Designing a nanobody against a Streptomyces lectin domain

The target is a bulb-type lectin domain-containing protein from an unclassified Streptomyces, possibly just one domain of it: MLGVGEYLTSPSGRNTLIMQTDGNLVAYVPGRPVWASGTNIAGTVLWMQNDGNLVLVAPGNRPIWATGTSGSGAYLQMQNDANVVVYRNGVPRWASNTAGR

The binder starts as this nanobody, numbered sequentially along its chain: EVQLVESGGGVVQPGGSLRLSCAASGSVDILLYMAWYRQAPGKQRELVALITSEGLTESADSVKGRFTISRVNAKDTVYLQMNSLRPEDTALYYCYMFGIDLGLAVDYWGQGTLVTVSS

Modelled complex:
Amino acid sequence: MLGVGEYLTSPSGRNTLIMQTDGNLVAYVPGRPVWASGTNIAGTVLWMQNDGNLVLVAPGNRPIWATGTSGSGAYLQMQNDANVVVYRNGVPRWASNTAGR
Amino acid sequence: EVQLVESGGGVVQPGGSLRLSCAASGSVDILLYMAWYRQAPGKQRELVALITSEGLTESADSVKGRFTISRVNAKDTVYLQMNSLRPEDTALYYCYMFGIDLGLAVDYWGQGTLVTVSS
Repeated sequence: MLGVGEYLTSPSGRNTLIMQTDGNLVAYVPGRPVWASGTNIAGTVLWMQNDGNLVLVAPGNRPIWATGTSGSGAYLQMQNDANVVVYRNGVPRWASNTAGR
Repeated sequence: EVQLVESGGGVVQPGGSLRLSCAASGSVDILLYMAWYRQAPGKQRELVALITSEGLTESADSVKGRFTISRVNAKDTVYLQMNSLRPEDTALYYCYMFGIDLGLAVDYWGQGTLVTVSS
């Protein structure tokens, strides 16, 4: 779970995925944003659920965005190449498709 | 709110050295990194070097081995030591800070300091 105002960094520290207080999940490279969920409900948090779905949940336990991914053991990575990826067993299941940006 | 003030730019002959400084006034809740960018006339602004709050560094390939970014632990002051300068290093050099305030991404740019390397 990534709570309000919390973030992940890529291993080098270059890139940042932020669960912002405005409810937007945004990936940044140095100097600019490269991807956003486009969500805008304040208090929204990010869950990597046990069923393999990556979900943005607004206050009141209300899902407002999801990857639609499945399979236990899925995990989210913010990568050095600027891609945001949901993996399961080392296989990408969803990506922001921002590699190289 | 943060203000970044660069200093140390000037005119130098090829092969020379300069040290740029960037002093930050103010702070962010969470500092993620500081960096130096440069922009030569007619070119896009490019990242030169970056240092994270944890001390990890990265440099552009064009300056590796010649430029070193460093940070003073007590304050958010960064330096760029530039050695073996070449005419192609001529540019306006900008300090940059990226961080988080009140759970939102924020960034700040300095006004820039001019470096001219002339033969």

All the structures and binding outcomes here are computed predictions, and none comes from an assay.

Does L104D, in the binder's CDR3 loop, weaken the interaction with the target? Yes, the predicted interaction is far weaker. The binder's Leu104 rests against the target's Gln20 and Asp22, while the aspartate variant has no reliable docked position. Trading a nonpolar side chain for a negative one beside Asp22 probably costs packing and adds repulsion. Leucine stays.

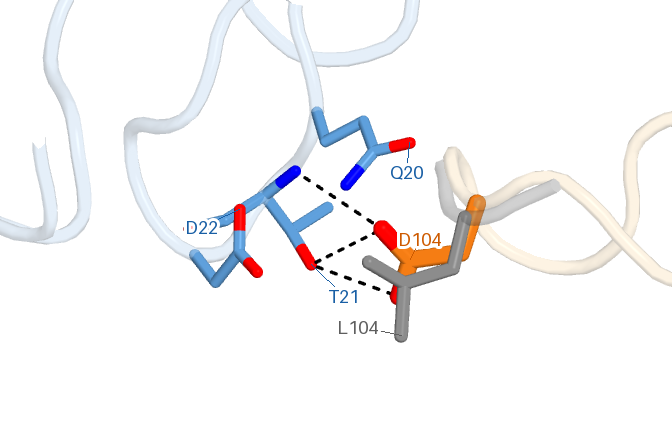
L104D near the target's Gln20, Thr21 and Asp22, with the old side chain in gray, the new one in orange and target residues in blue. The close-ups each come from a single predicted structure, whose polar contacts are dashed; the text goes by what most predictions agree on, which may be fewer bonds.

Where does a variant with I30W and Y33I, both in CDR1, stand against the working design? Ahead of it in predicted binding, so both changes carry forward. The binder's Ile30 touches the target's Tyr7, but tryptophan finds no steady partner. At position 33, tyrosine lies against the target's Pro30, whereas the smaller isoleucine meets Arg14. The target's Thr16 also loses the binder's Leu32 and gains its Phe98. This round cannot tell us which change deserves the credit.

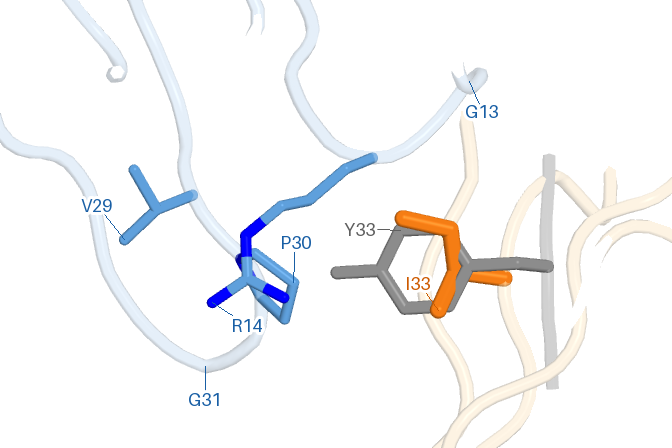
Y33I among the target's Gly13, Arg14, Val29, Pro30 and Gly31.

Would E58D in CDR2, together with F98T in CDR3, hurt how the binder sticks? Yes, the pair is predicted to hurt badly and is dropped. The binder's Glu58 forms a salt bridge with the target's Arg14, and its Phe98 sits against the target's Thr16 and Tyr28. The variant cannot be placed with confidence. Aspartate keeps the charge but shortens the reach, and threonine gives up a broad aromatic face, so either could be responsible.

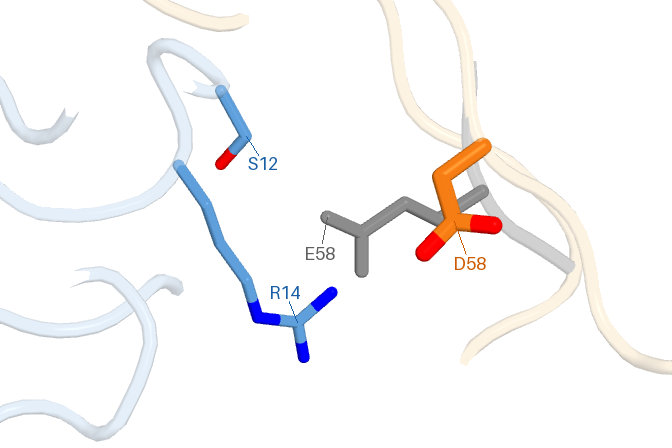
E58D beside the target's Ser12 and Arg14.

Is T52N, in CDR2, bad news for binding? Yes, predicted binding suffers, and threonine stays. The binder's Thr52 nestles against the target's Gly13, while asparagine only grazes Ser12 and Gly13. The binder's Leu50 and Leu56 also lose touch with the target's Pro30 and Ser12, respectively. A compact side chain seems to seat this part of the nanobody better than a longer, more polar one.

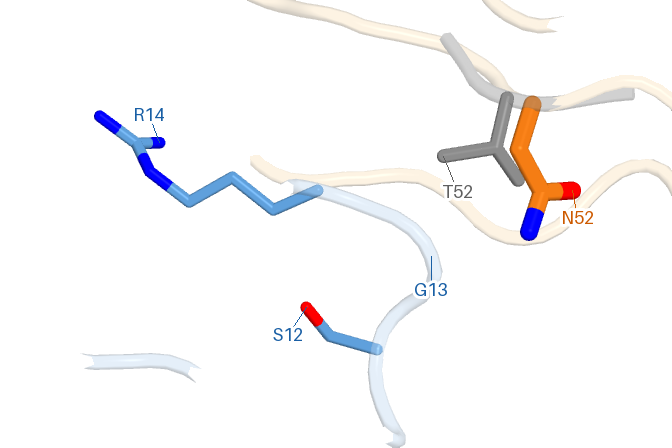
T52N next to the target's Ser12, Gly13 and Arg14.

Is binding better after the CDR3 changes Y96F and F98S, or not? It is predicted to be much worse, with no dependable model of the complex, and neither is kept. The binder's Tyr96 touches the target's Pro30 and Gly31 and hydrogen-bonds to the Gly31 backbone, using a hydroxyl that phenylalanine lacks. Serine at 98 removes the ring that meets the target's Thr16 and Tyr28. Both pairs that replace Phe98 fare badly, which hints at its importance without isolating it.

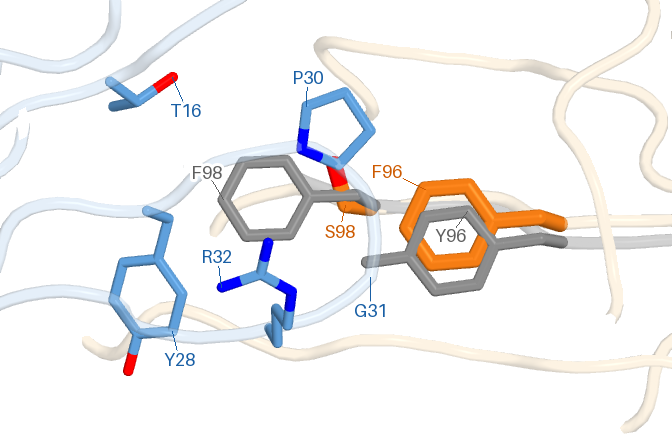
Y96F and F98S with the target's Thr16, Tyr28, Pro30, Gly31 and Arg32.

Does D107E, in CDR3, weaken the interaction? No, the modelled interaction tightens, and the change joins the working design. The binder's Asp107 only brushes the target's Gly31. Glutamate lies against the target's Tyr28 and makes a hydrogen bond to the backbone of Arg32. Since the charge is the same, the likely benefit is reach, with one extra methylene bringing these partners into range.

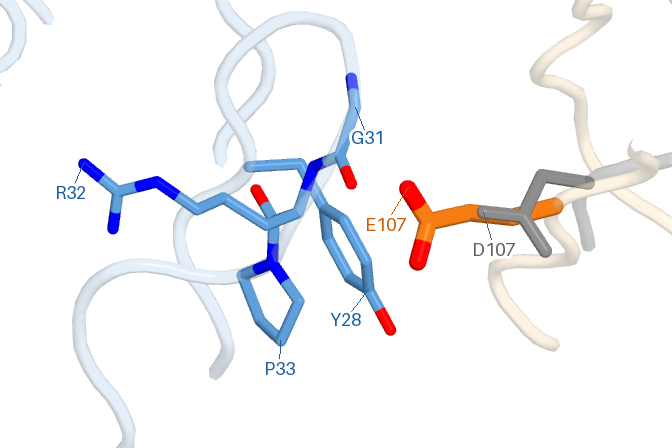
D107E near the target's Tyr28, Gly31, Arg32 and Pro33.

Where does the I33L variant stand relative to the working design? About level in predicted binding, so isoleucine remains. Leucine keeps the contact with the target's Arg14 and adds Pro30. Meanwhile, the binder's Glu58 loses its close packing with Arg14, and its Leu104 loses touch with the target's Asp22. The gains and losses may simply cancel.

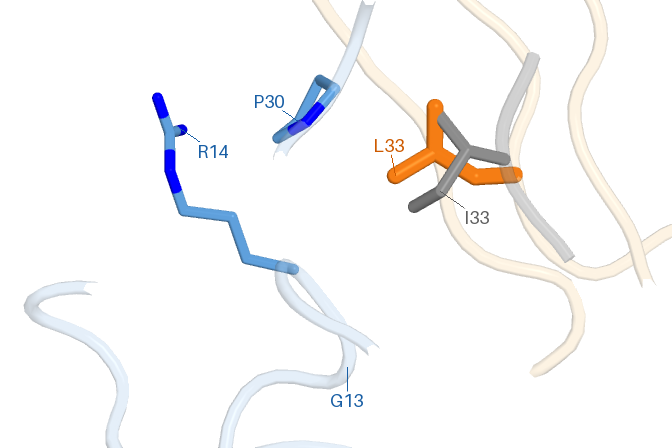
I33L beside the target's Gly13, Arg14 and Pro30.

Would L50A in CDR2, combined with L104F, hurt the binder's grip? Yes, the predicted loss is large, and both leucines stay. The binder's Leu50 leans on the target's Pro30, and its Leu104 on Gln20 and Asp22, but the variant yields no trustworthy binding arrangement. Alanine may leave a gap, or the phenylalanine ring may fit poorly. With both changed together, the cause remains open.

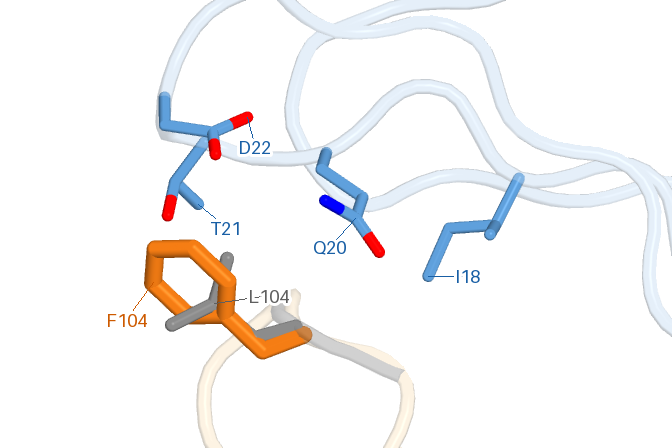
L104F near the target's Ile18, Gln20, Thr21 and Asp22.

Is L50P bad news for binding? Yes, computed binding falls sharply, and the change is discarded. Where leucine sits firmly against the target's Pro30, proline only skims Pro30 and Arg14, and the binder's Glu58 loses its packing against Arg14 too. Proline has less reach and constrains the backbone, so it may both remove a contact and disturb its neighbors.

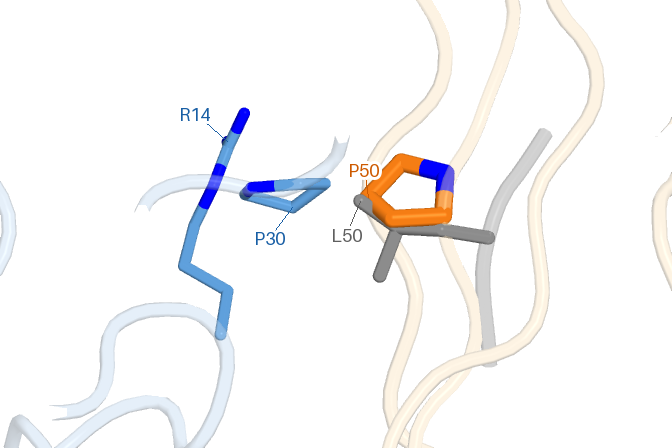
L50P with the target's Arg14 and Pro30.

Is binding better after L102I, in CDR3, or not? No better, as the prediction is essentially unchanged, so leucine is retained. The binder's Leu102 hydrogen-bonds to the target's Thr21 through its backbone. With isoleucine, that bond gives way to a glancing contact. The level result suggests that neither this bond nor the exact side-chain shape is decisive.

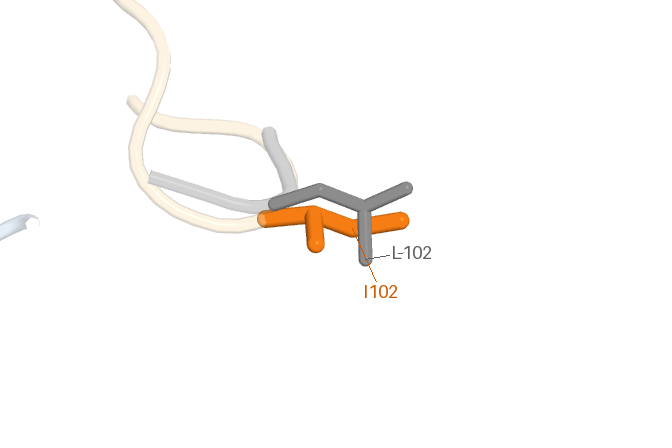
L102I, with no target residue close enough to be drawn.

Does L102D weaken the interaction? No, the predicted interaction is about the same, and the working design keeps leucine. Aspartate preserves the backbone hydrogen bond to the target's Thr21. The substitution that is so costly at 104 is tolerated two positions away, probably because this side chain has little to do with the target.

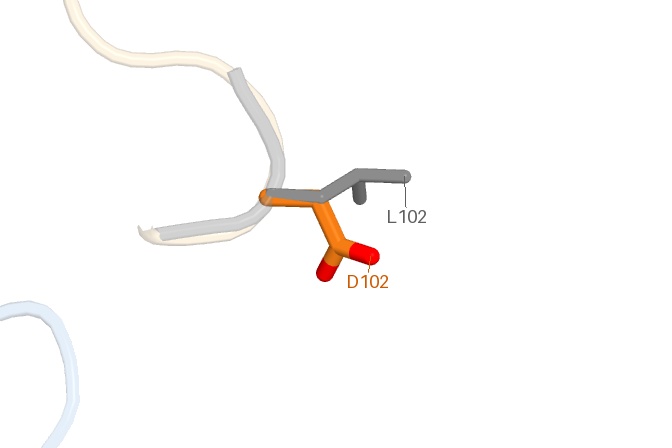
L102D, shown without target residues because none lies near enough.

Where does I33Y, which restores the starting residue, stand against the working design? Far behind in predicted binding, so isoleucine stays. Its contact with the target's Arg14 gives way to a complex too uncertain to interpret. Tyrosine may be too bulky for a spot that accepts isoleucine and leucine. Yet the starting design does dock with Tyr33, so the size of the penalty probably depends on the changes now present at 30 and 107.

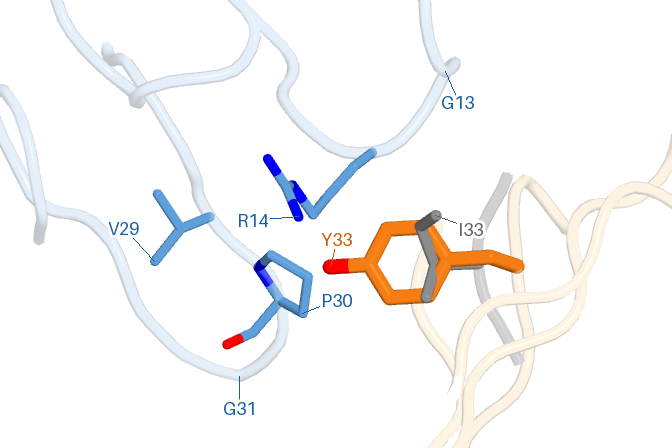
I33Y among the target's Gly13, Arg14, Val29, Pro30 and Gly31.

Would L104R hurt how the binder sticks? Yes, it is predicted to hurt and is not adopted. Arginine forms a salt bridge with the target's Asp22 and a hydrogen bond to Thr21. However, leucine's contact with the target's Gln20 disappears, as does the backbone hydrogen bond from the binder's Ala105 to Gln20. The positive charge fares better than the negative one did, but it apparently cannot repay the loss of leucine's fit.

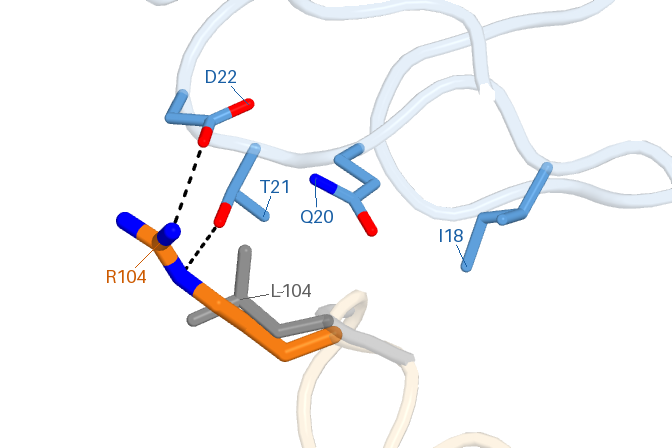
L104R near the target's Ile18, Gln20, Thr21 and Asp22.

Is A105G, in CDR3, bad news for binding? No, predicted binding rises, and glycine enters the working design. The binder's Ala105 touches the target's Tyr28 and hydrogen-bonds through its backbone to Gln20. Glycine keeps that bond and adds a backbone hydrogen bond to Tyr28, while the binder's Leu32 regains the target's Thr16. Removing the methyl group plausibly lets the main chain settle closer.

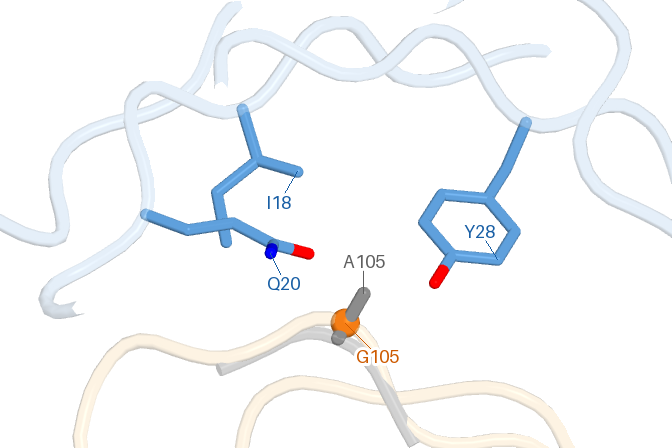
A105G beside the target's Ile18, Gln20 and Tyr28.

Is binding better after I33L, now that Gly105 is in place, or not? Again the prediction hardly moves, and isoleucine stays. This time both side chains touch the target's Arg14 and Pro30. The binder's framework residue Trp109 picks up the target's Gly31, while its Leu32 lets go of Thr16. Position 33 appears equally content with either branched hydrocarbon.

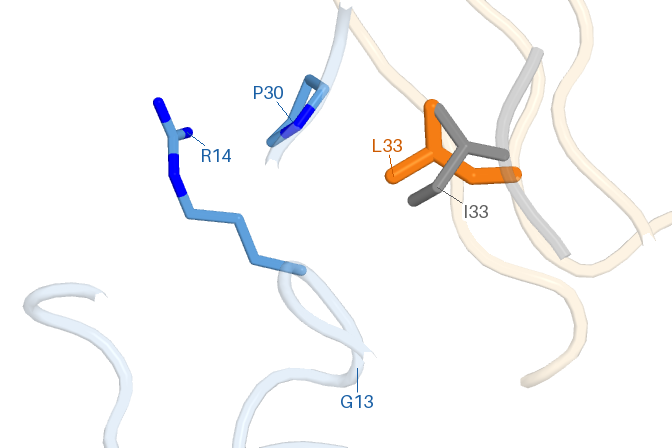
I33L with the target's Gly13, Arg14 and Pro30.

Does G105L weaken the interaction? Yes, greatly, according to the prediction, so glycine remains. The binder's Gly105 makes backbone hydrogen bonds to the target's Gln20 and Tyr28, whereas the leucine variant has no convincing docked structure. Glycine leads alanine and leucine falls far behind, as we would expect if there is little room for a side chain.

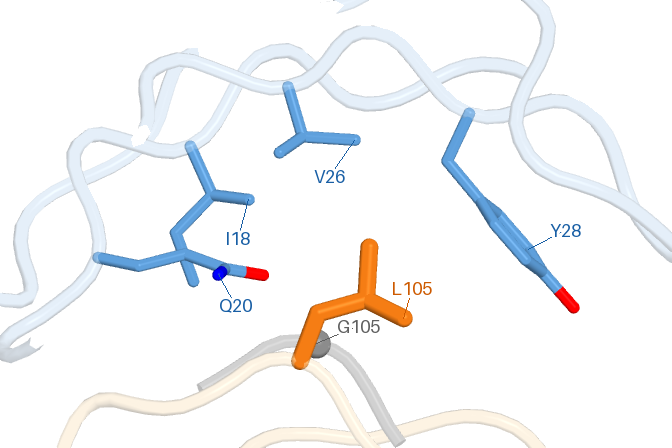
G105L among the target's Ile18, Gln20, Val26 and Tyr28.

Where does a variant with T52R and L104V stand relative to the working design? Far behind in computed binding, with its placement uncertain, and neither change is kept. Arginine puts a long, positive side chain where the binder's Thr52 meets the target's Gly13, close to Arg14. Valine shortens the side chain that reaches the target's Gln20 and Asp22. Either crowding or lost packing could explain the drop.

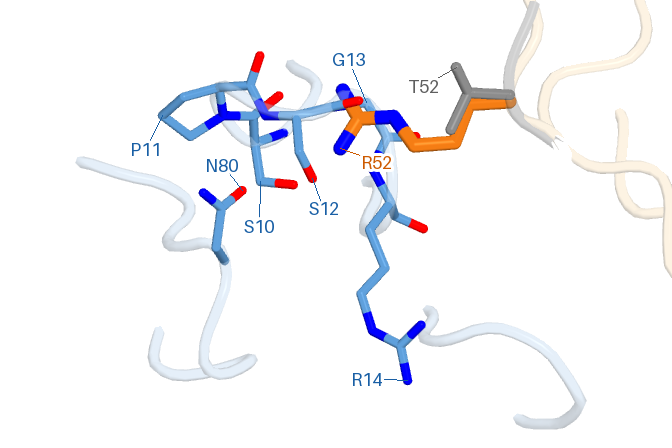
T52R, laid onto the earlier design's pose, near the target's Ser12, Gly13, Arg14 and Asn80.

Would W30I, a return to the starting residue, hurt the binder's hold? No, it is predicted to help, and it is kept. Both side chains make only faint contact with the target's Tyr7, and the binder's Leu32 loses Thr16, so the contacts do not explain the gain. The result does suggest that Y33I drove the earlier paired improvement, although the surrounding sequence has changed since then.

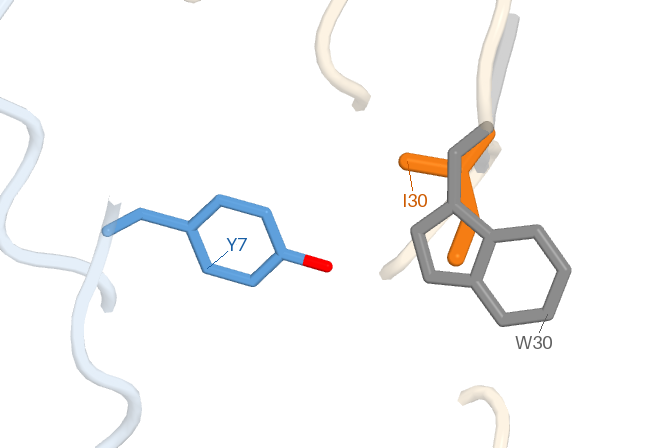
W30I beside the target's Tyr7.

The best design carries Y33I, A105G and D107E. It has a confidently modelled interface and is predicted to bind far better than the starting nanobody: EVQLVESGGGVVQPGGSLRLSCAASGSVDILLIMAWYRQAPGKQRELVALITSEGLTESADSVKGRFTISRVNAKDTVYLQMNSLRPEDTALYYCYMFGIDLGLGVEYWGQGTLVTVSS

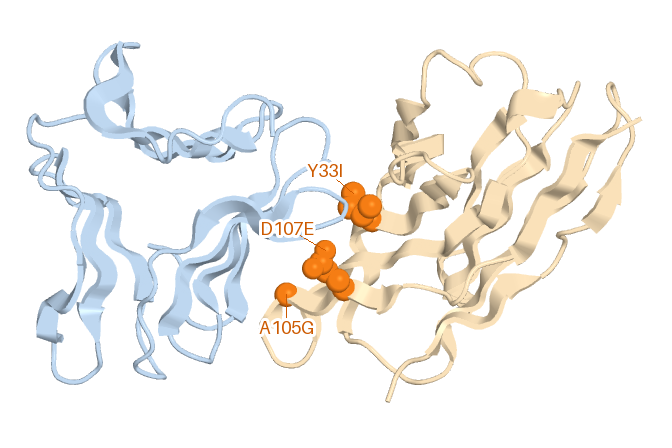
The whole final complex, with the target in pale blue, the binder in pale orange and the side chains that differ from the start as orange spheres.

For this target, the predictions favor a CDR3 that fits closely from Gln20 to Asp22 and along Tyr28. That means leucine at binder position 104, glycine at 105 so the backbone can hydrogen-bond, and the longer reach of glutamate at 107. Around the target's Gly13, Arg14 and Pro30, they favor isoleucine or leucine at binder position 33, leucine at 50 and a compact threonine at 52.

The binder's Glu58 salt bridge, Tyr96 hydrogen bond and Phe98 ring look worth preserving, though these were changed only in pairs. Its Leu32, Tyr37, Leu56, Ile100, Gly103 and Trp109 also meet the target but were never varied. Position 102 tolerates both nonpolar and acidic replacements. The predictions argue against either charge at 104, bulk at 105, proline at 50, asparagine at 52, and large aromatic rings at 30 or 33.